# Side chains and strand edges: a minibinder for a MerR-type protein

An arginine on an exposed strand of the target met the starting binder through both its backbone and its long, charged side chain. That target was an HTH merR-type domain-containing protein from Alphaproteobacteria, possibly a single domain of it, and its partner was a 94-residue minibinder.

Target sequence: MARSRIIYTLKEVAEMIGENLELIEEVTANSDNISEGELLYVRDGSEYGTKGLTENGVDELQNLLADIRTWDGGIRQFLVDEQCDPDVVERVMADEMKRGL

Starting binder: QSLYEEALEAIEKGKFILHKKDKNGDEYYFGPPVLVELDGKKHPALAYLKRENGIIQPPNIGVFKSEEARDDFLKEVDEAPYFSEDLMKKYNIN

A model of the two together, with the target as the first chain:
């Protein structure tokens, strides 16, 4: 029995895997971080649409975040290296500390 | 296999649901059907690819209120002389 593929909006992904939405948005802003075809534009009826991930894309995101957390400087340094807005970096890091991540 | 690779393979094998051009001559290939999880609910959706100036673009996902709306969309696209994003907007979830 064939199973339909499921696409998750980034908001759903954040809730599903327990990650900060702005962090996910920054990671996926660079399309090189997720395999081609696993990050998609979802026409959800909003004016600009939104981004979504396949199940494989969610797995890739989780694996990447786990790897980043083992690197020197962790999430903070990764975001700095990606040239993320400093205000976003501080909001993400504040949320990371609240979650004990 | 990624959704993009599945769609490309379907195009090569002629297994897309529907193929249509827009007024600019850009090509659209509709399929496969997928689901989008939005606000905790799964919605019927349709993947599609655009070939723009001969280059296949990353896939888009159109989200519908129901399977009936998706099927009605496909019927209207099939019957139209040209595809237009206005047709998608008409049947989109919002």
């Amino acid at each position: 029995m064939a199973r339909s593929r499921i696409i998750y909006t980034l908001k759903e992904v954040a809730e599903m895997i327990g990650e900060n939405l702005e962090l996910i948005e920054e990671v996926t802003a660079n399309s090189d971080n997720i395999s081609e075809g696993e990050l998609l534009y979802v026409r959800d009826g909003s004016e600009y649409g939104t981004k979504g991930l396949t199940e494989n894309g969610v797995d890739e995101l989780q694996n990447l975040l786990a790897d980043i957390r083992t690197w020197d400087g962790g999430i903070r340094q990764f975001l700095v290296d990606e040239q993320c807005d400093p205000d976003v970096v501080e909001r993400v890091m504040a949320d990371e500390m609240k979650r004990g991540l | 296999q990624s959704l993009y690779e599945e769609a490309l393979e379907a195009i090569e094998k002629g297994k897309f649901i529907l193929h249509k051009k827009d007024k600019n001559g850009d090509e659209y290939y509709f399929g496969p059907p997928v689901l989008v999880e939005l606000d905790g609910k799964k919605h019927p959706a349709l993947a599609y690819l655009k070939r723009e100036n001969g280059i296949i673009q990353p896939p888009n996902i159109g989200v519908f209120k129901s399977e009936e709306a998706r099927d009605d969309f496909l019927k209207e696209v099939d019957e139209a002389p040209y595809f237009s994003e206005d047709l998608m907007k008409k049947y989109n979830i919002n």

All structures and effects came from comparing computed interfaces, and none was measured. Each mutant was made from, and judged against, the best design up to that point, called the reference.

## The first helix and the paired strands

With leucine in place of the binder's Glu6, predicted binding was weaker. The glutamate, in the first helix, had formed a salt bridge with target Arg5. Leucine still lay against that arginine, so the lost charge pairing was the likely cost.

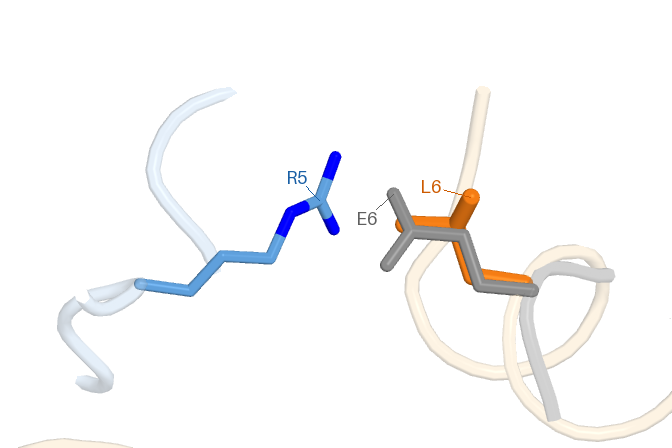
Leucine in place of Glu6 beside target Arg5, with the old side chain gray, the new one orange and target residues blue. Only one of the repeated predictions is pictured each time, with dashes for its possible hydrogen bonds; the text counts only contacts that most of the models share.

Tyrosine in place of Leu3 scored about level with the reference and was not kept. This helix position traded nonpolar contact with target Arg5 and Leu40 for contact with target Glu36, including a backbone hydrogen bond. The exchange appeared to be an even one.

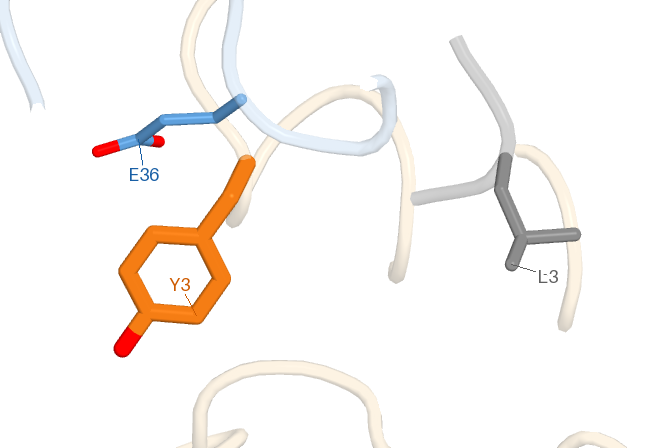
Tyrosine in place of Leu3 near target Glu36, with the old binder laid onto the new pose.

Lysine in place of Ile61 was predicted to diminish binding sharply. The isoleucine, on the binder's fourth strand, had rested against target Leu40 and Val42 while its backbone paired with target Tyr41 and Arg43. The mutant could not be placed reliably, perhaps because a long, charged side chain is costly to bury among nonpolar ones.

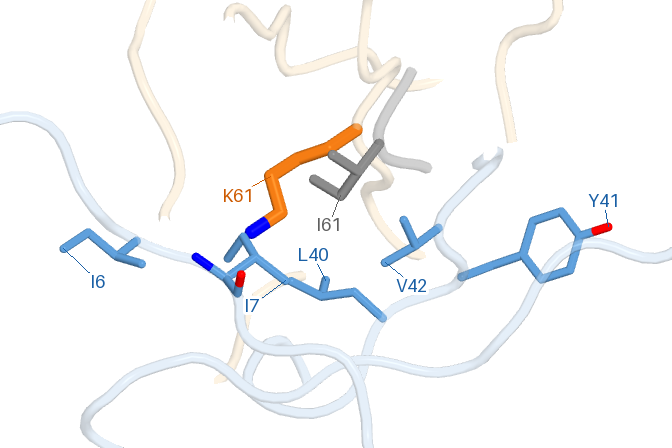
Lysine in place of Ile61, laid onto the reference pose near target Ile7, Leu40 and Val42.

Lysine in place of Leu38 was expected to enhance affinity, and this mutant became the reference. On the second strand, leucine had only grazed target Thr9 and Glu12. Lysine settled against Thr9 and formed a salt bridge with target Asp44, while binder Glu37 gained backbone pairing with Thr9. These polar, acidic surroundings seemed to suit lysine better than leucine.

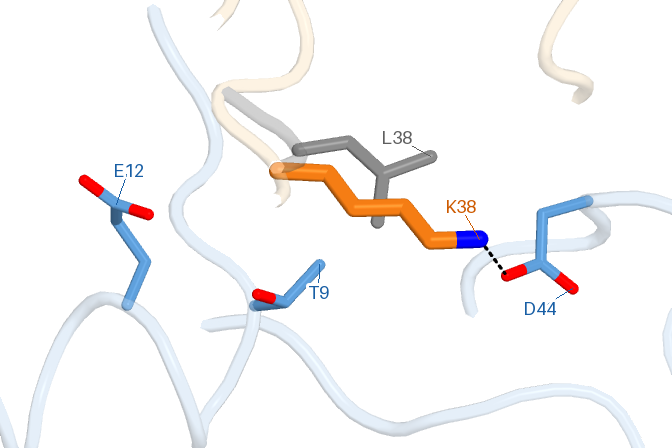
Lysine in place of Leu38, with target Thr9, Glu12 and Asp44.

Alanine in place of Gly62 left predicted binding essentially unchanged, and glycine stayed. Either residue on this fourth-strand site merely brushed target Arg43. The arginine switched partners from binder Asn60 to binder Tyr48 and Glu85, with no evident net benefit.

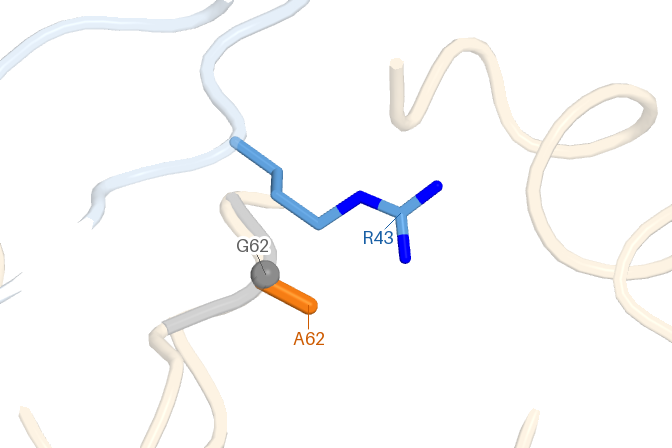
Alanine in place of Gly62, with target Arg43.

## Around the target's charged residues

Lysine in place of Asp39 was expected to hurt binding. This binder loop position kept its backbone hydrogen bond to target Glu12 but lost its salt bridge with target Lys11. Replacing an attractive pair with two positive charges was a plausible cause.

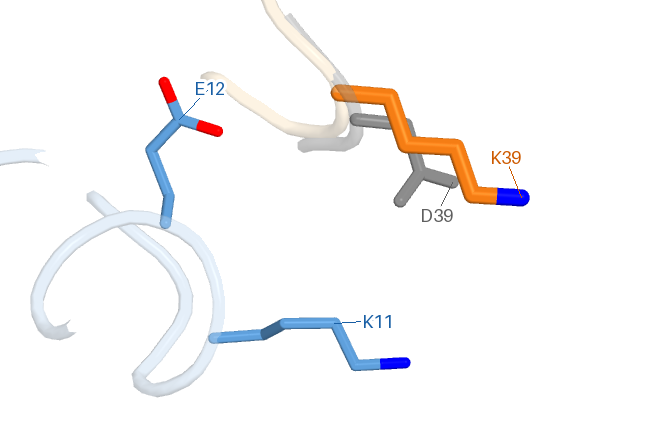
Lysine in place of Asp39, with target Lys11 and Glu12.

The mutant with arginine in place of Lys38 scored below the reference. Arginine preserved both the contact with target Thr9 and the salt bridge with target Asp44, so the contacts did not explain the drop. Positive charge alone was apparently not enough.

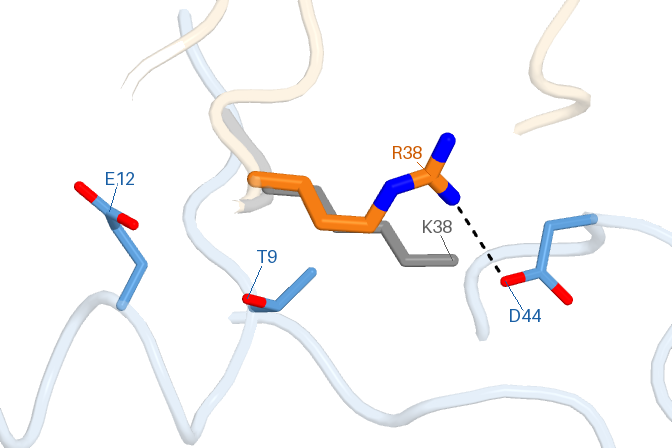
Arginine in place of Lys38, with target Thr9, Glu12 and Asp44.

Lysine in place of Tyr4, in the first helix, was expected to reduce affinity. Tyrosine had leaned on target Glu36, whereas lysine hardly reached it, and binder Leu3 also lost touch with target Arg5. A broad ring probably offered more than an opposite charge that formed no salt bridge.

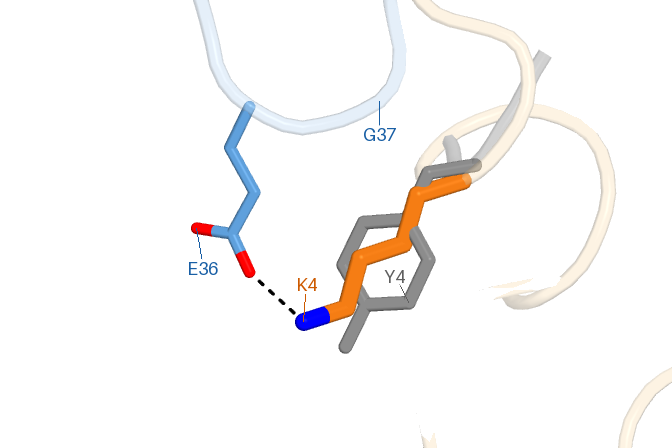
Lysine in place of Tyr4, with target Glu36 and Gly37.

## Along the second and fourth strands

With tryptophan in place of Val34, predicted binding was much weaker. Both residues touched target Arg5 from the second strand, but in the mutant, binder Ile61 lost contact with target Val42. The bulky indole may have disturbed the fit beyond its own position.

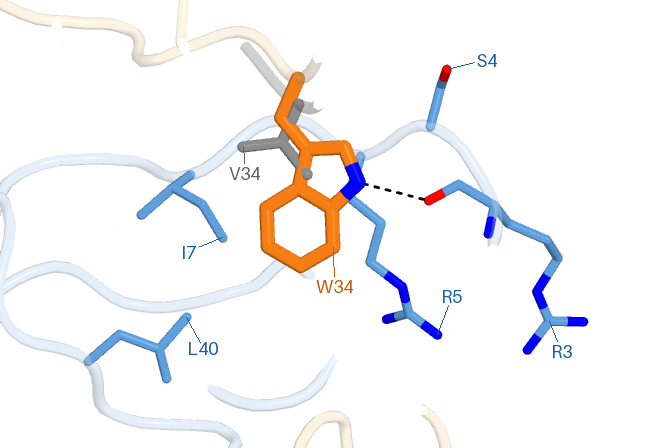
Tryptophan in place of Val34, with target Arg5, Ile7 and Leu40.

Isoleucine in place of Val36 scored far below the reference. Valine, also on the second strand, had nestled against target Val42, and the mutant gave no dependable binding arrangement. Since isoleucine is larger by only one carbon, the result suggested very little spare room.

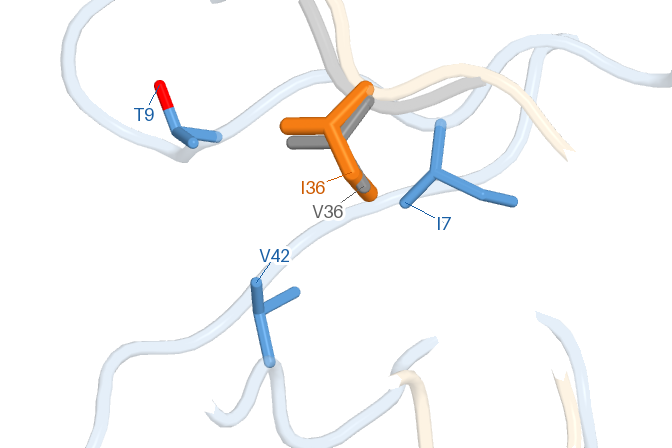
Isoleucine in place of Val36, with target Ile7, Thr9 and Val42.

Alanine in place of Ile61 was predicted to boost binding greatly, and the edit was carried forward. Alanine gave up isoleucine's contacts with target Ile7, Leu40 and Val42 but kept the backbone pairing with target Tyr41 and Arg43. Binder Pro59 also gained a backbone hydrogen bond to Tyr41. A small, uncharged side chain may have let the strands approach more closely than isoleucine or lysine allowed.

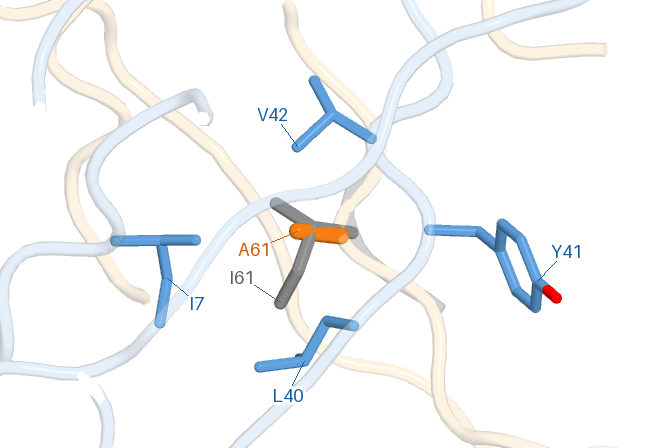
Alanine in place of Ile61, with target Ile7, Leu40, Tyr41 and Val42.

Leucine in place of Glu37 made no clear difference to predicted binding and was set aside. It removed a negative charge close to target Glu12, while keeping contact with that residue and target Tyr8. Backbone pairing with target Ile7 and Thr9 also survived, and probably mattered more than the charge.

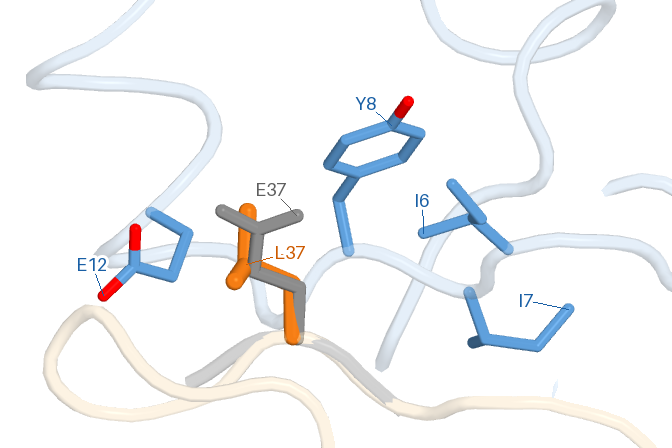
Leucine in place of Glu37, with target Ile7, Tyr8 and Glu12.

Glutamine in place of Pro33 scored on a par with the reference, so proline remained. Both residues only skimmed target Ser4, suggesting that this part of the second strand contributed little to the interface.

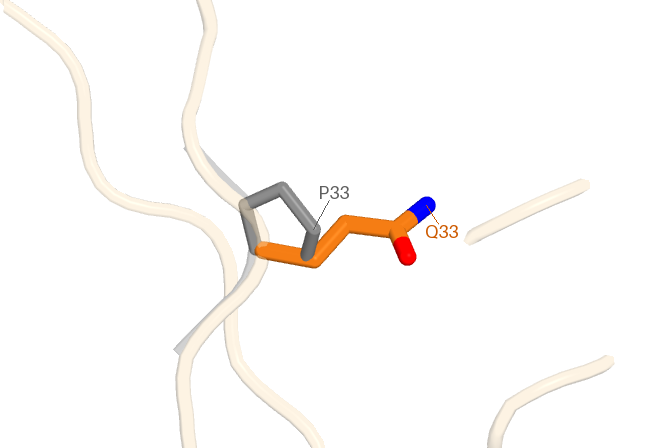
Close-up of glutamine in place of Pro33.

## The binder's loops and the surface around target Leu40

Isoleucine in place of Gly40 was expected to reduce affinity severely. The loop glycine had made a backbone hydrogen bond to target Glu12, and the mutant's placement was too uncertain to interpret. Glycine permits backbone angles that branched residues resist, and this loop may have needed them.

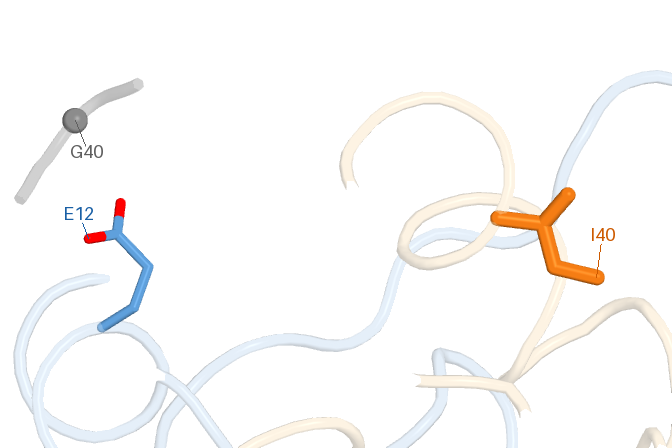
Isoleucine in place of Gly40, laid onto the reference pose near target Glu12.

Arginine in place of Asn92 was predicted to diminish binding. The asparagine's backbone, in another binder loop, had hydrogen-bonded to that of target Gly45. Arginine lost this bond and lay against target Arg43 instead, seemingly a poor trade that also brought like charges together.

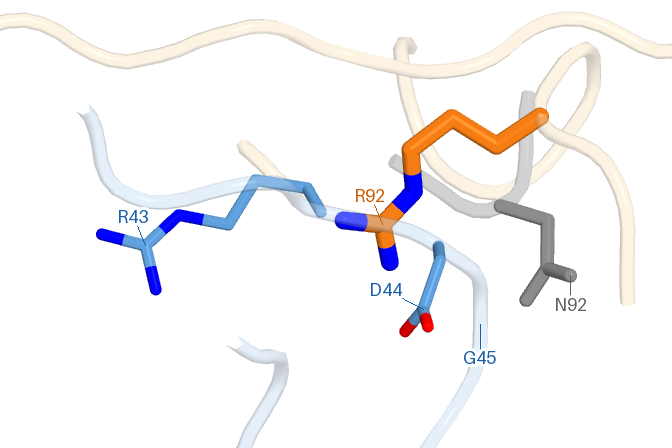
Arginine in place of Asn92, with target Arg43, Asp44 and Gly45.

Tyrosine in place of Ala47 was expected to help binding, and it joined the reference. Alanine had made no lasting target contact from the third strand, whereas tyrosine reached target Leu40. Binder Val34 also gained contact with target Arg5, and binder Pro59 with target Gly37, although binder Lys42 left target Ile6. The ring may have covered nonpolar surface that Ile61 once occupied.

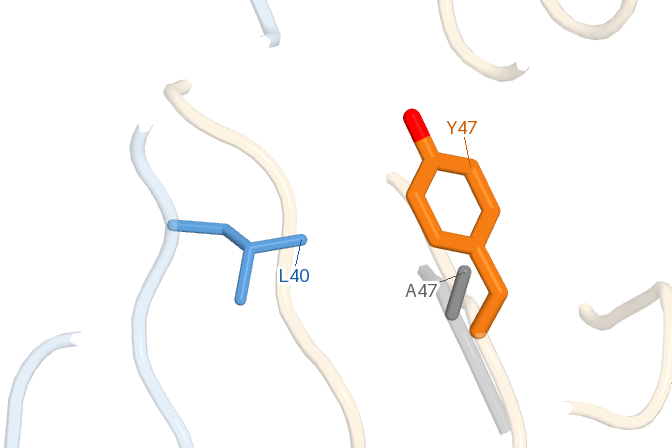
Tyrosine in place of Ala47, with target Leu40.

With aspartate in place of Ala61, predicted binding was far weaker. Alanine had paired with the backbone of target Tyr41 and Arg43, but no trustworthy complex emerged for the mutant. As with lysine, charge beside the target's nonpolar side chains was the probable obstacle.

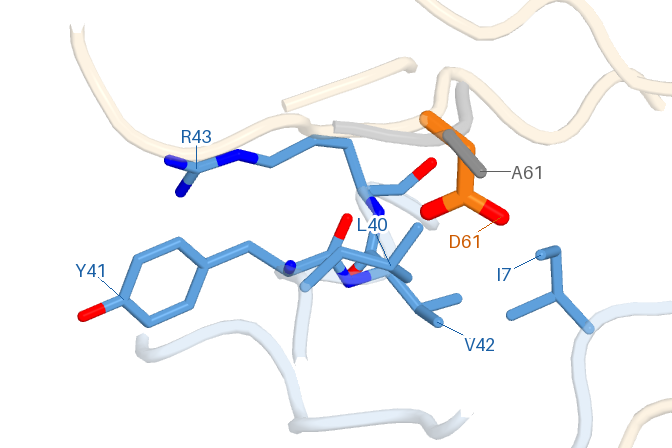
Aspartate in place of Ala61, laid onto the reference pose near target Ile7, Leu40, Val42 and Arg43.

## The whole interface

The best design carried lysine in place of Leu38, tyrosine in place of Ala47 and alanine in place of Ile61. Its modelled interface was confident, and its predicted binding was far stronger than that of the start.

Final binder: QSLYEEALEAIEKGKFILHKKDKNGDEYYFGPPVLVEKDGKKHPALYYLKRENGIIQPPNAGVFKSEEARDDFLKEVDEAPYFSEDLMKKYNIN

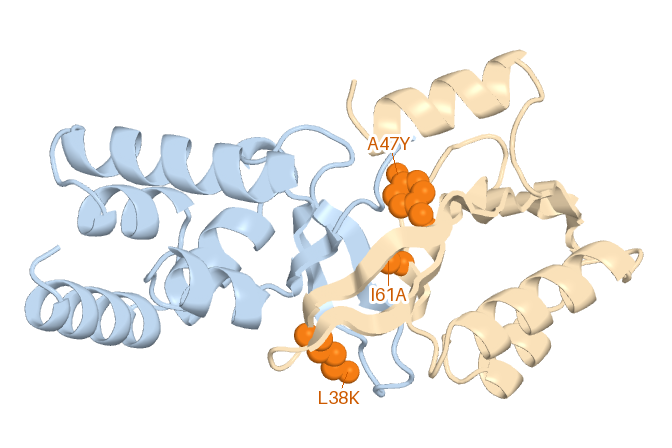
The final complex, with the target pale blue, the binder pale orange and side chains that differ from the start as orange spheres.

The predictions favored a binder that paired its backbone with two stretches of the target. Binder Leu35 and Glu37 followed target Arg5, Ile7 and Thr9, while binder Pro59, Ala61 and Val63 followed target Tyr41 and Arg43, with binder Asn92 adding a bond to target Gly45. Along these strands, compact side chains fared best at three binder positions: alanine at 61 and valine at 34 and 36. An aromatic ring was favored at 47, within reach of target Leu40.

Around that core, the preferred binder residues were Glu6 facing target Arg5, Tyr4 against target Glu36, and lysine rather than arginine at 38, facing target Asp44. In the adjoining binder loop, the predictions favored Gly40 and Asp39, although the latter's salt bridge was absent from the final model. Binder positions 3, 33, 37 and 62 each tolerated the one alternative tried. The predictions argued most strongly against charge at 61, extra bulk at 34 or 36, and a branched side chain at 40.